# A nanobody against an Ilumatobacter anti-anti-sigma factor

The target was an anti-anti-sigma factor from Ilumatobacter, possibly a single domain of it.

Target sequence: MSPLGRIRERGDGTTVVDLDGDADLGALPTLHQLLTRAVDRATNVVLVDLDGLTVLDDAALGLVIGAAAAARRRGVELRLVCTEPRRRERLADTRLDQIVPVDDRTTH

Starting nanobody, numbered sequentially: QVQLQESGGGLVQAGGSLRLSCAASGNTVSRLAMGWYRQAPGKEREFVAAIYLGWPPDYADSVKGRFTISRDNAKNTVYLQMNSLKPEDTAVYYCASGLPRYWGQGTQVTVSS

Predicted starting complex, target first:
Amino acid sequence: MSPLGRIRERGDGTTVVDLDGDADLGALPTLHQLLTRAVDRATNVVLVDLDGLTVLDDAALGLVIGAAAAARRRGVELRLVCTEPRRRERLADTRLDQIVPVDDRTTH
Amino acid sequence: QVQLQESGGGLVQAGGSLRLSCAASGNTVSRLAMGWYRQAPGKEREFVAAIYLGWPPDYADSVKGRFTISRDNAKNTVYLQMNSLKPEDTAVYYCASGLPRYWGQGTQVTVSS
């Protein structure tokens, strides 16, 4: 497992980014590379799984917003996976859940 | 909350240039995805340009090559440089953030022939 996460393919053509650890300022180049690779490889959907993260700061969320926009221009939908209640509340407080769809783990 | 303040609109002759500014405050995440929209009389608001953290800017086809979006992070300000203006560019221009979620009050741009 890389310091921040991995890209894998599900059997249904969905590309999944499994994030782990700290998505902070120091991780932004790695996060950008992972998101770019996932969006480039995807044919339909990219799932970005936030549940493995310990830290997710505002700059990392900003990169995800940009990735969702980039995916949309290529005909690919970017969605988040987030089951942790406090993080879901934070996404709602920043209204990111109204910009980028947020799934529970059962769709993973 | 995100607060957006546009400035720089006005009257300009066709072929001329204007630079719009949008000062942003408040929620940092929303400010990392910012853009410009415009609304002409009797028309729906339309996308003009957007700038994102770490991704290339995006432009409506009607303005590509004439308009440039840029950002000054130190000032929390986004700019729209508008060159080779046409009467069809006449509209109220709105700054927006959050793809978009938040809107400024708008600034009028009028291009005379």

All structures and mutation effects described here come from computational prediction, not from measurement.

## 1. G54K and W55Y

In the binder's CDR2, the G54 backbone hydrogen-bonded to target H32. Neighboring W55 lay against target H32, L35, T36, G66, A67 and A70 and hydrogen-bonded to the L63 backbone. Together, G54K and W55Y were predicted to be damaging. No reliable binding mode emerged, and this mutant alone could not assign the blame.

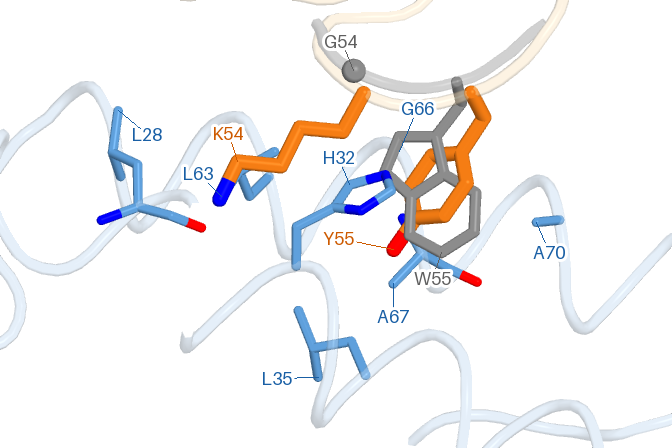
G54K and W55Y overlaid on the earlier pose near target H32, L63 and A67, with old side chains gray, new ones orange and target residues blue. Throughout, dashed lines are the polar contacts of just the one model drawn; the text follows the consensus of the predictions, so the two can differ.

## 2. G98L and Y102D

In CDR3, binder G98 grazed target I99, and Y102 grazed target R95. The paired mutations G98L and Y102D were predicted to be tolerated, but without gain, so neither was kept. L98 brushed target T94, while D102 found no lasting partner. The pose shifted: binder L99 traded target I99 for L61, T94 and L96, and binder L32 left target G62. Gains and losses may have canceled.

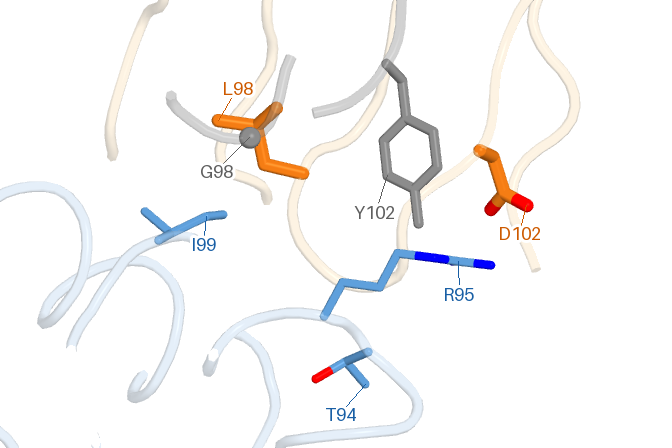
G98L and Y102D with target T94, R95 and I99.

## 3. L99F

Binder L99 rested on target A69 and I99. The L99F mutant was expected to be a weaker binder. Its placement was uncertain; perhaps a rigid ring fitted this hydrophobic surface less well than leucine.

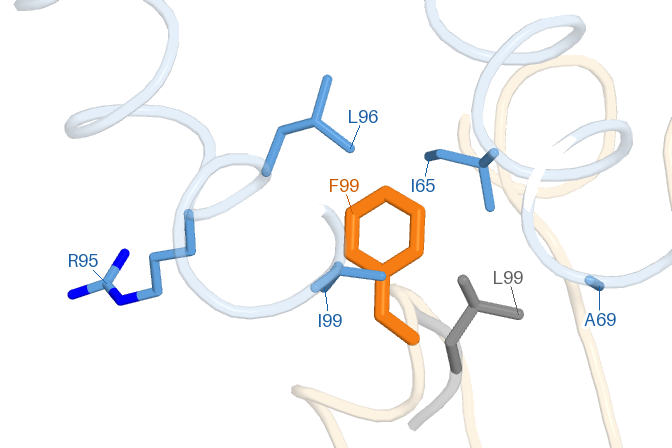
L99F overlaid on the earlier pose near target I65, A69 and I99.

## 4. N27L

N27, in the binder's CDR1, made only glancing contact with target T94. N27L was expected to hurt. The complex could not be modeled reliably, a result that so marginal a contact did not explain.

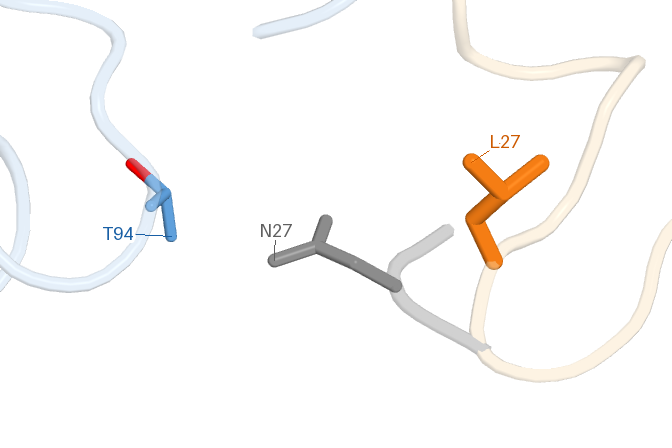
N27L overlaid on the earlier pose beside target T94.

## 5. P100H

Binder P100, in CDR3, had no persistent contact with the target. P100H was predicted to be advantageous, and this mutant became the current lead. The histidine only brushed target R72, so the benefit may have come from freeing the loop of proline's backbone constraint.

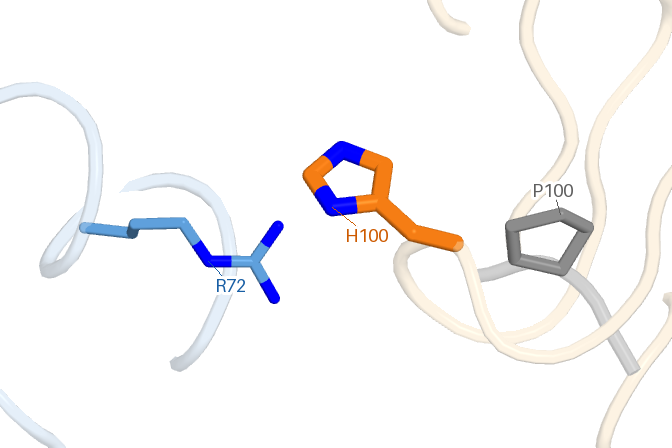
P100H beside target R72.

## 6. V29I

In the current lead, V29 of CDR1 leaned on target T94. Lengthening it by one carbon, V29I, was predicted to be damaging. The binder took a different pose in which I29 had no stable contact, suggesting that the longer side chain did not fit the earlier arrangement.

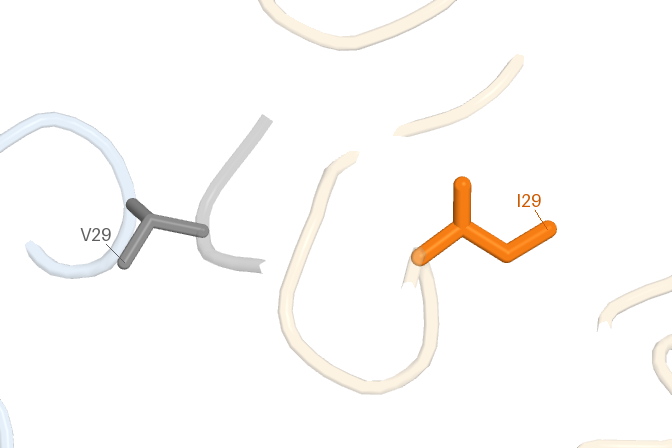
V29I, with the old binder overlaid on the new pose and no target residue near enough to draw.

## 7. Y52V

Y52, in the binder's CDR2, covered target G66 and A69. Y52V was expected to give a much weaker binder, and no dependable pose was found. Small residues leave an open patch on a helix, which a flat ring can cover and valine probably could not reach.

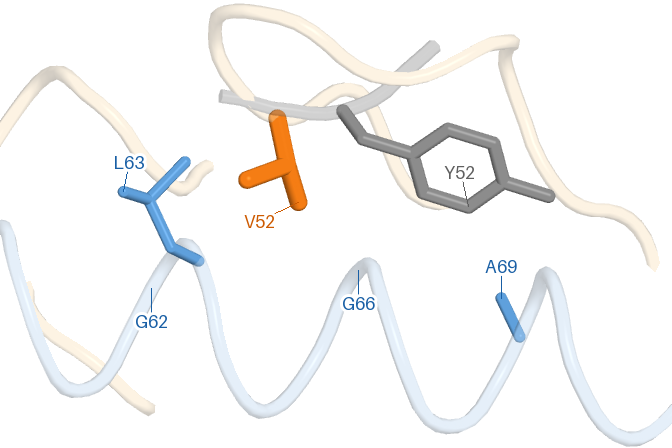
Y52V with target G62, L63, G66 and A69.

## 8. D58Q

The binder's D58, in CDR2, lay against target R73 and had formed a salt bridge with it in the starting design. D58Q was predicted to be severely damaging. The mutant lacked a convincing pose, plausibly because neutral glutamine could not complement the arginine's positive charge.

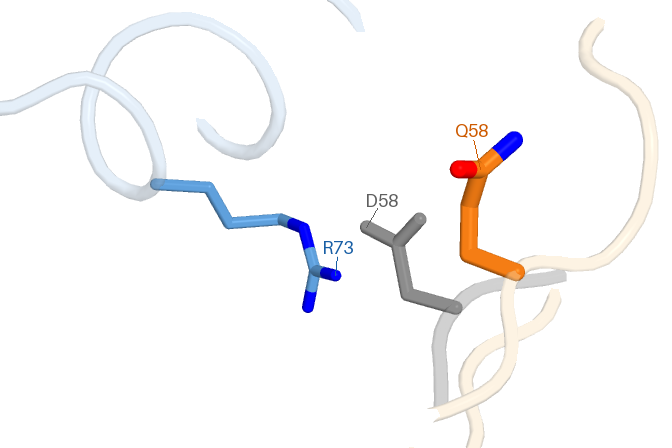
D58Q beside target R73.

## 9. L53A and G54A

Binder L53 contacted target A59 and G62, next to the backbone hydrogen bond from binder G54 to target H32. L53A and G54A together were expected to hurt greatly. Docking became unreliable. Lost leucine packing or a strained turn at position 54 could each have been responsible.

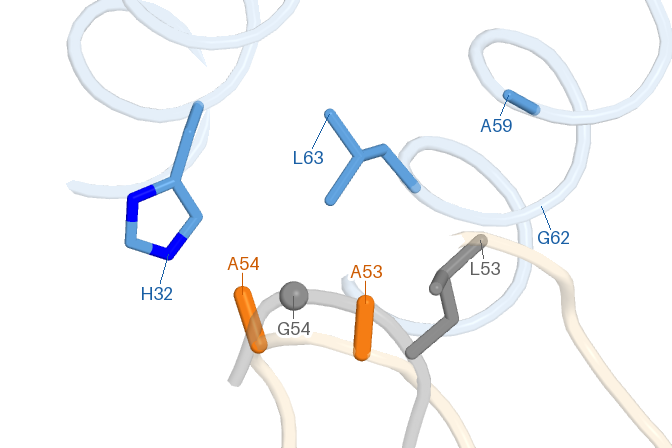
L53A and G54A with target H32, A59, G62 and L63.

## 10. W55Y and R101Y

Binder W55 lay on target H32, L35, T36, G66 and A67 and bonded to the L63 backbone. In CDR3, R101 touched and hydrogen-bonded to target Q98. The mutant combining W55Y and R101Y was expected to be a stronger binder and replaced the current lead.

Y55 nestled against target H32, L63, G66, A67 and A70, hydrogen-bonding to T36. Y101 lay against target R95 and Q98 and bonded to the Q98 backbone. Binder V29 gained target D58, and binder L53 gained target L63. Target R73 acquired a hydrogen bond from the binder's P56 backbone but lost its packing with binder D58, while binder L99 left target I65 and A69.

Neither mutation could be credited alone. Tyrosine was evidently acceptable at 55, which cast suspicion on G54K in the first mutant, although the backgrounds differed.

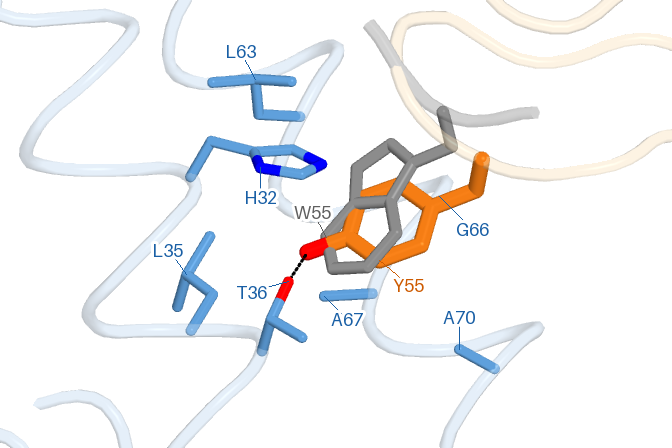
W55Y among target H32, T36, L63, G66, A67 and A70.

## 11. V29I

Binder V29 now touched target D58, L61 and T94. In this setting, V29I was predicted to be damaging. I29 kept the first two partners but lost T94; binder L53 also lost target G62, and Y101 its packing on target Q98. The added bulk may have nudged the other loops away.

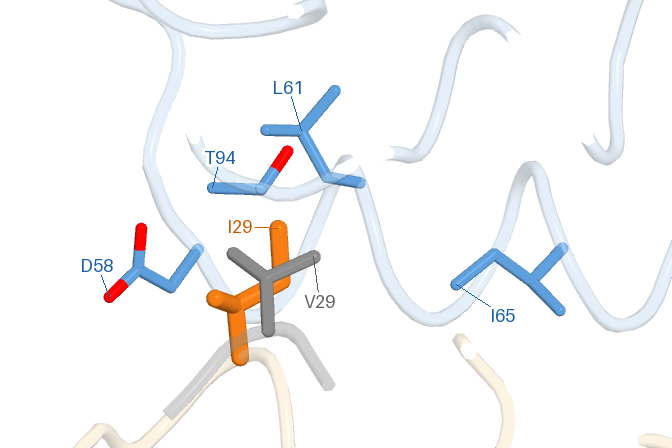
V29I with target D58, L61, I65 and T94.

## 12. L99S

Binder L99 sat against target I99. A weaker binder was expected from L99S. Serine preserved the contact, but a small polar side chain presumably buried less hydrophobic surface. Leucine had now been preferred to both a larger and a smaller residue.

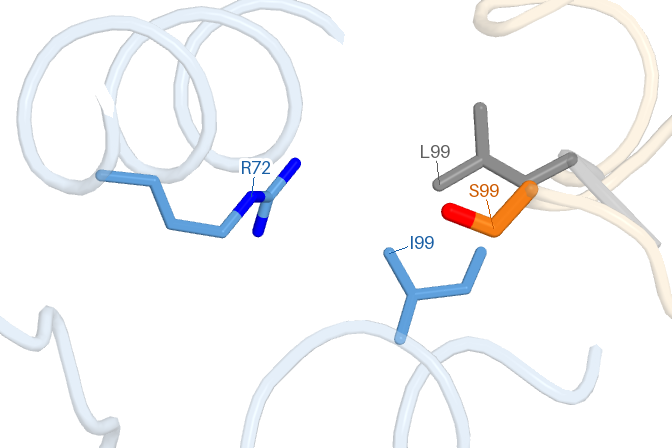
L99S with target R72 and I99.

## 13. Y55N

Binder Y55 filled the site formed by target H32, L63, G66, A67 and A70 and bonded to T36. Y55N was expected to hurt badly. No trustworthy pose remained. Asparagine can form hydrogen bonds, but it probably lacked the reach and broad face that tryptophan and tyrosine had offered.

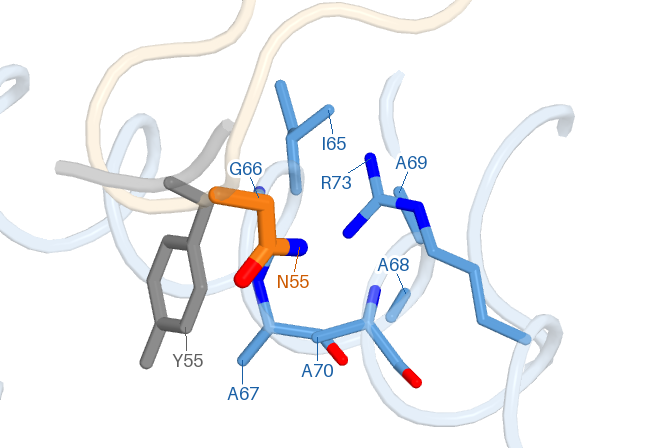
Y55N overlaid on the earlier pose near target G66, A67 and A70.

## 14. Y101S

Binder Y101 contacted target R95 and Q98, with a hydrogen bond to the Q98 backbone. Y101S was expected to help and was carried into the current lead. S101 stayed against target R95 and made a backbone hydrogen bond to it. A small side chain may have let the main chain approach this target loop more closely.

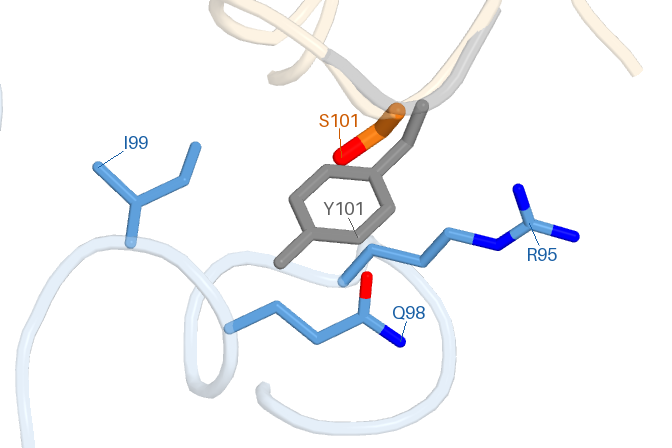
Y101S with target R95, Q98 and I99.

## 15. V29I

With S101 in place, binder V29 still met target D58, L61 and T94. Here V29I was predicted to be highly damaging, and the mutant had no credible pose. Its poor showing in three backgrounds suggested little spare room at this position.

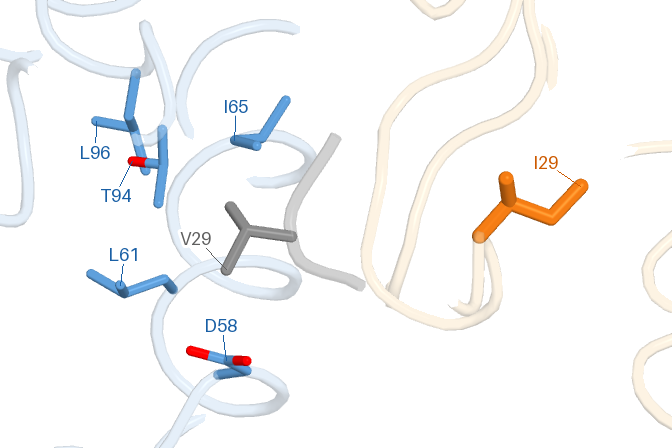
V29I overlaid on the earlier pose near target D58, L61 and T94.

## 16. G98L

Binder G98 made only faint contact with target I99. G98L, this time alone, was predicted to be strongly advantageous and gave the new current lead. L98 settled on target I65, probably supplying hydrophobic packing that glycine could not.

The surrounding contacts rearranged: binder V29 released target D58, L61 and T94, binder L32 gained target D58 and A59, and binder L99 also reached target D58. The neutral outcome in the second mutant may have reflected Y102D or the different background.

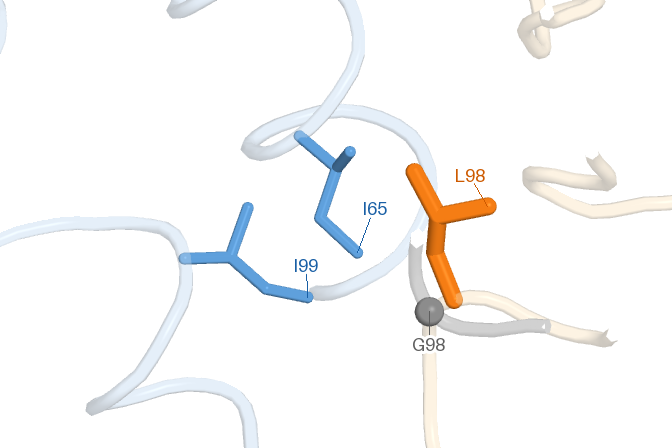
G98L with target I65 and I99.

## 17. L98Y

Binder L98 rested on target I65. The L98Y mutant was expected to be a far weaker binder. Tyrosine touched both I65 and I99 of the target, but binder L99 lost target T94, and H100 lost a hydrogen bond to target D58. The larger ring apparently won its extra contact by displacing the rest of CDR3.

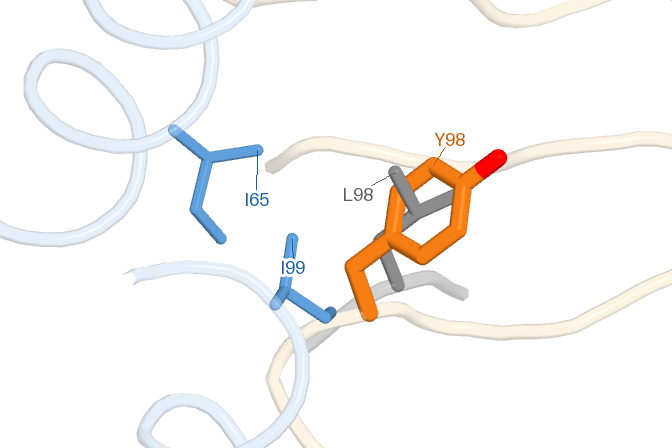
L98Y with target I65 and I99.

## 18. Y52H

Binder Y52 now spanned target I65, G66 and A69. Y52H was predicted to be very damaging, leaving the binding mode unresolved. Histidine's smaller, more polar ring was probably a poor cover for this nonpolar patch.

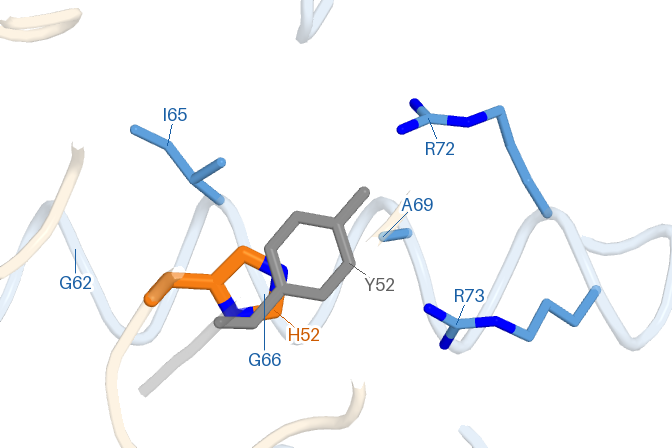
Y52H with target I65, G66, A69 and R73.

## 19. Y52W

Y52W enlarged the same binder ring over target I65, G66 and A69. It was expected to hurt severely, and no reliable complex resulted. Taken with valine and histidine, this suggested that the site needed tyrosine's particular size and shape, beyond aromatic or hydrophobic character.

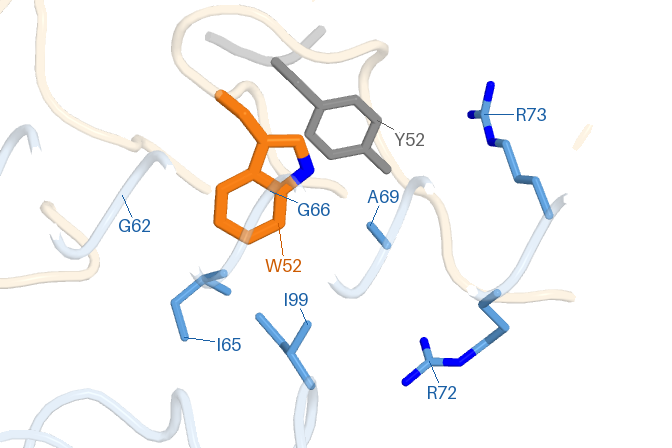
Y52W with target I65, G66, A69 and R73.

## What the target wants from a binder

The best design was the sixteenth mutant, carrying W55Y, G98L, P100H and R101S. It had a confidently modeled interface and was expected to bind much more strongly than the starting nanobody.

Final sequence: QVQLQESGGGLVQAGGSLRLSCAASGNTVSRLAMGWYRQAPGKEREFVAAIYLGYPPDYADSVKGRFTISRDNAKNTVYLQMNSLKPEDTAVYYCASLLHSYWGQGTQVTVSS

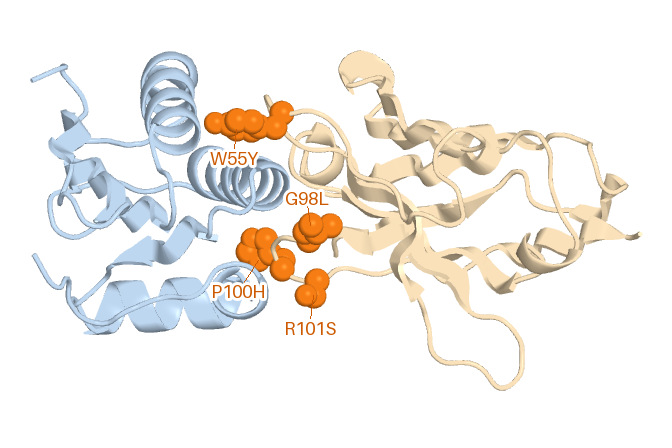
The final complex, with the target pale blue, the binder pale orange and side chains that differ from the start as orange spheres.

In CDR2, the predictions favored aromatic rings over the target's small helical residues: Y52 across I65, G66 and A69, and Y55 against G66, A67 and A70 with a hydrogen bond to T36. Between them, binder L53 met target L63, and the G54 backbone bonded to target H32. An acidic residue was favored at binder position 58, which joined the P56 backbone in engaging target R73.

In CDR3, they favored leucines at 98 and 99. Both touched target I65, and L99 extended to target D58, L61, T94 and L96. Binder H100 hydrogen-bonded to target D58 and, backbone to backbone, to T94, while serine was preferred to tyrosine at 101. From CDR1, L32 rested on target D58 and A59, and A33 on target I65.

The predictions argued against replacing binder Y52, removing the ring at 55 or the charge at 58, placing aromatics at 98 or 99, shrinking L99 to serine, and introducing V29I or N27L. Changes to L53 and G54 were disfavored only in combinations. Overall, they favored side chains sized to each patch, since added bulk could cost neighboring contacts.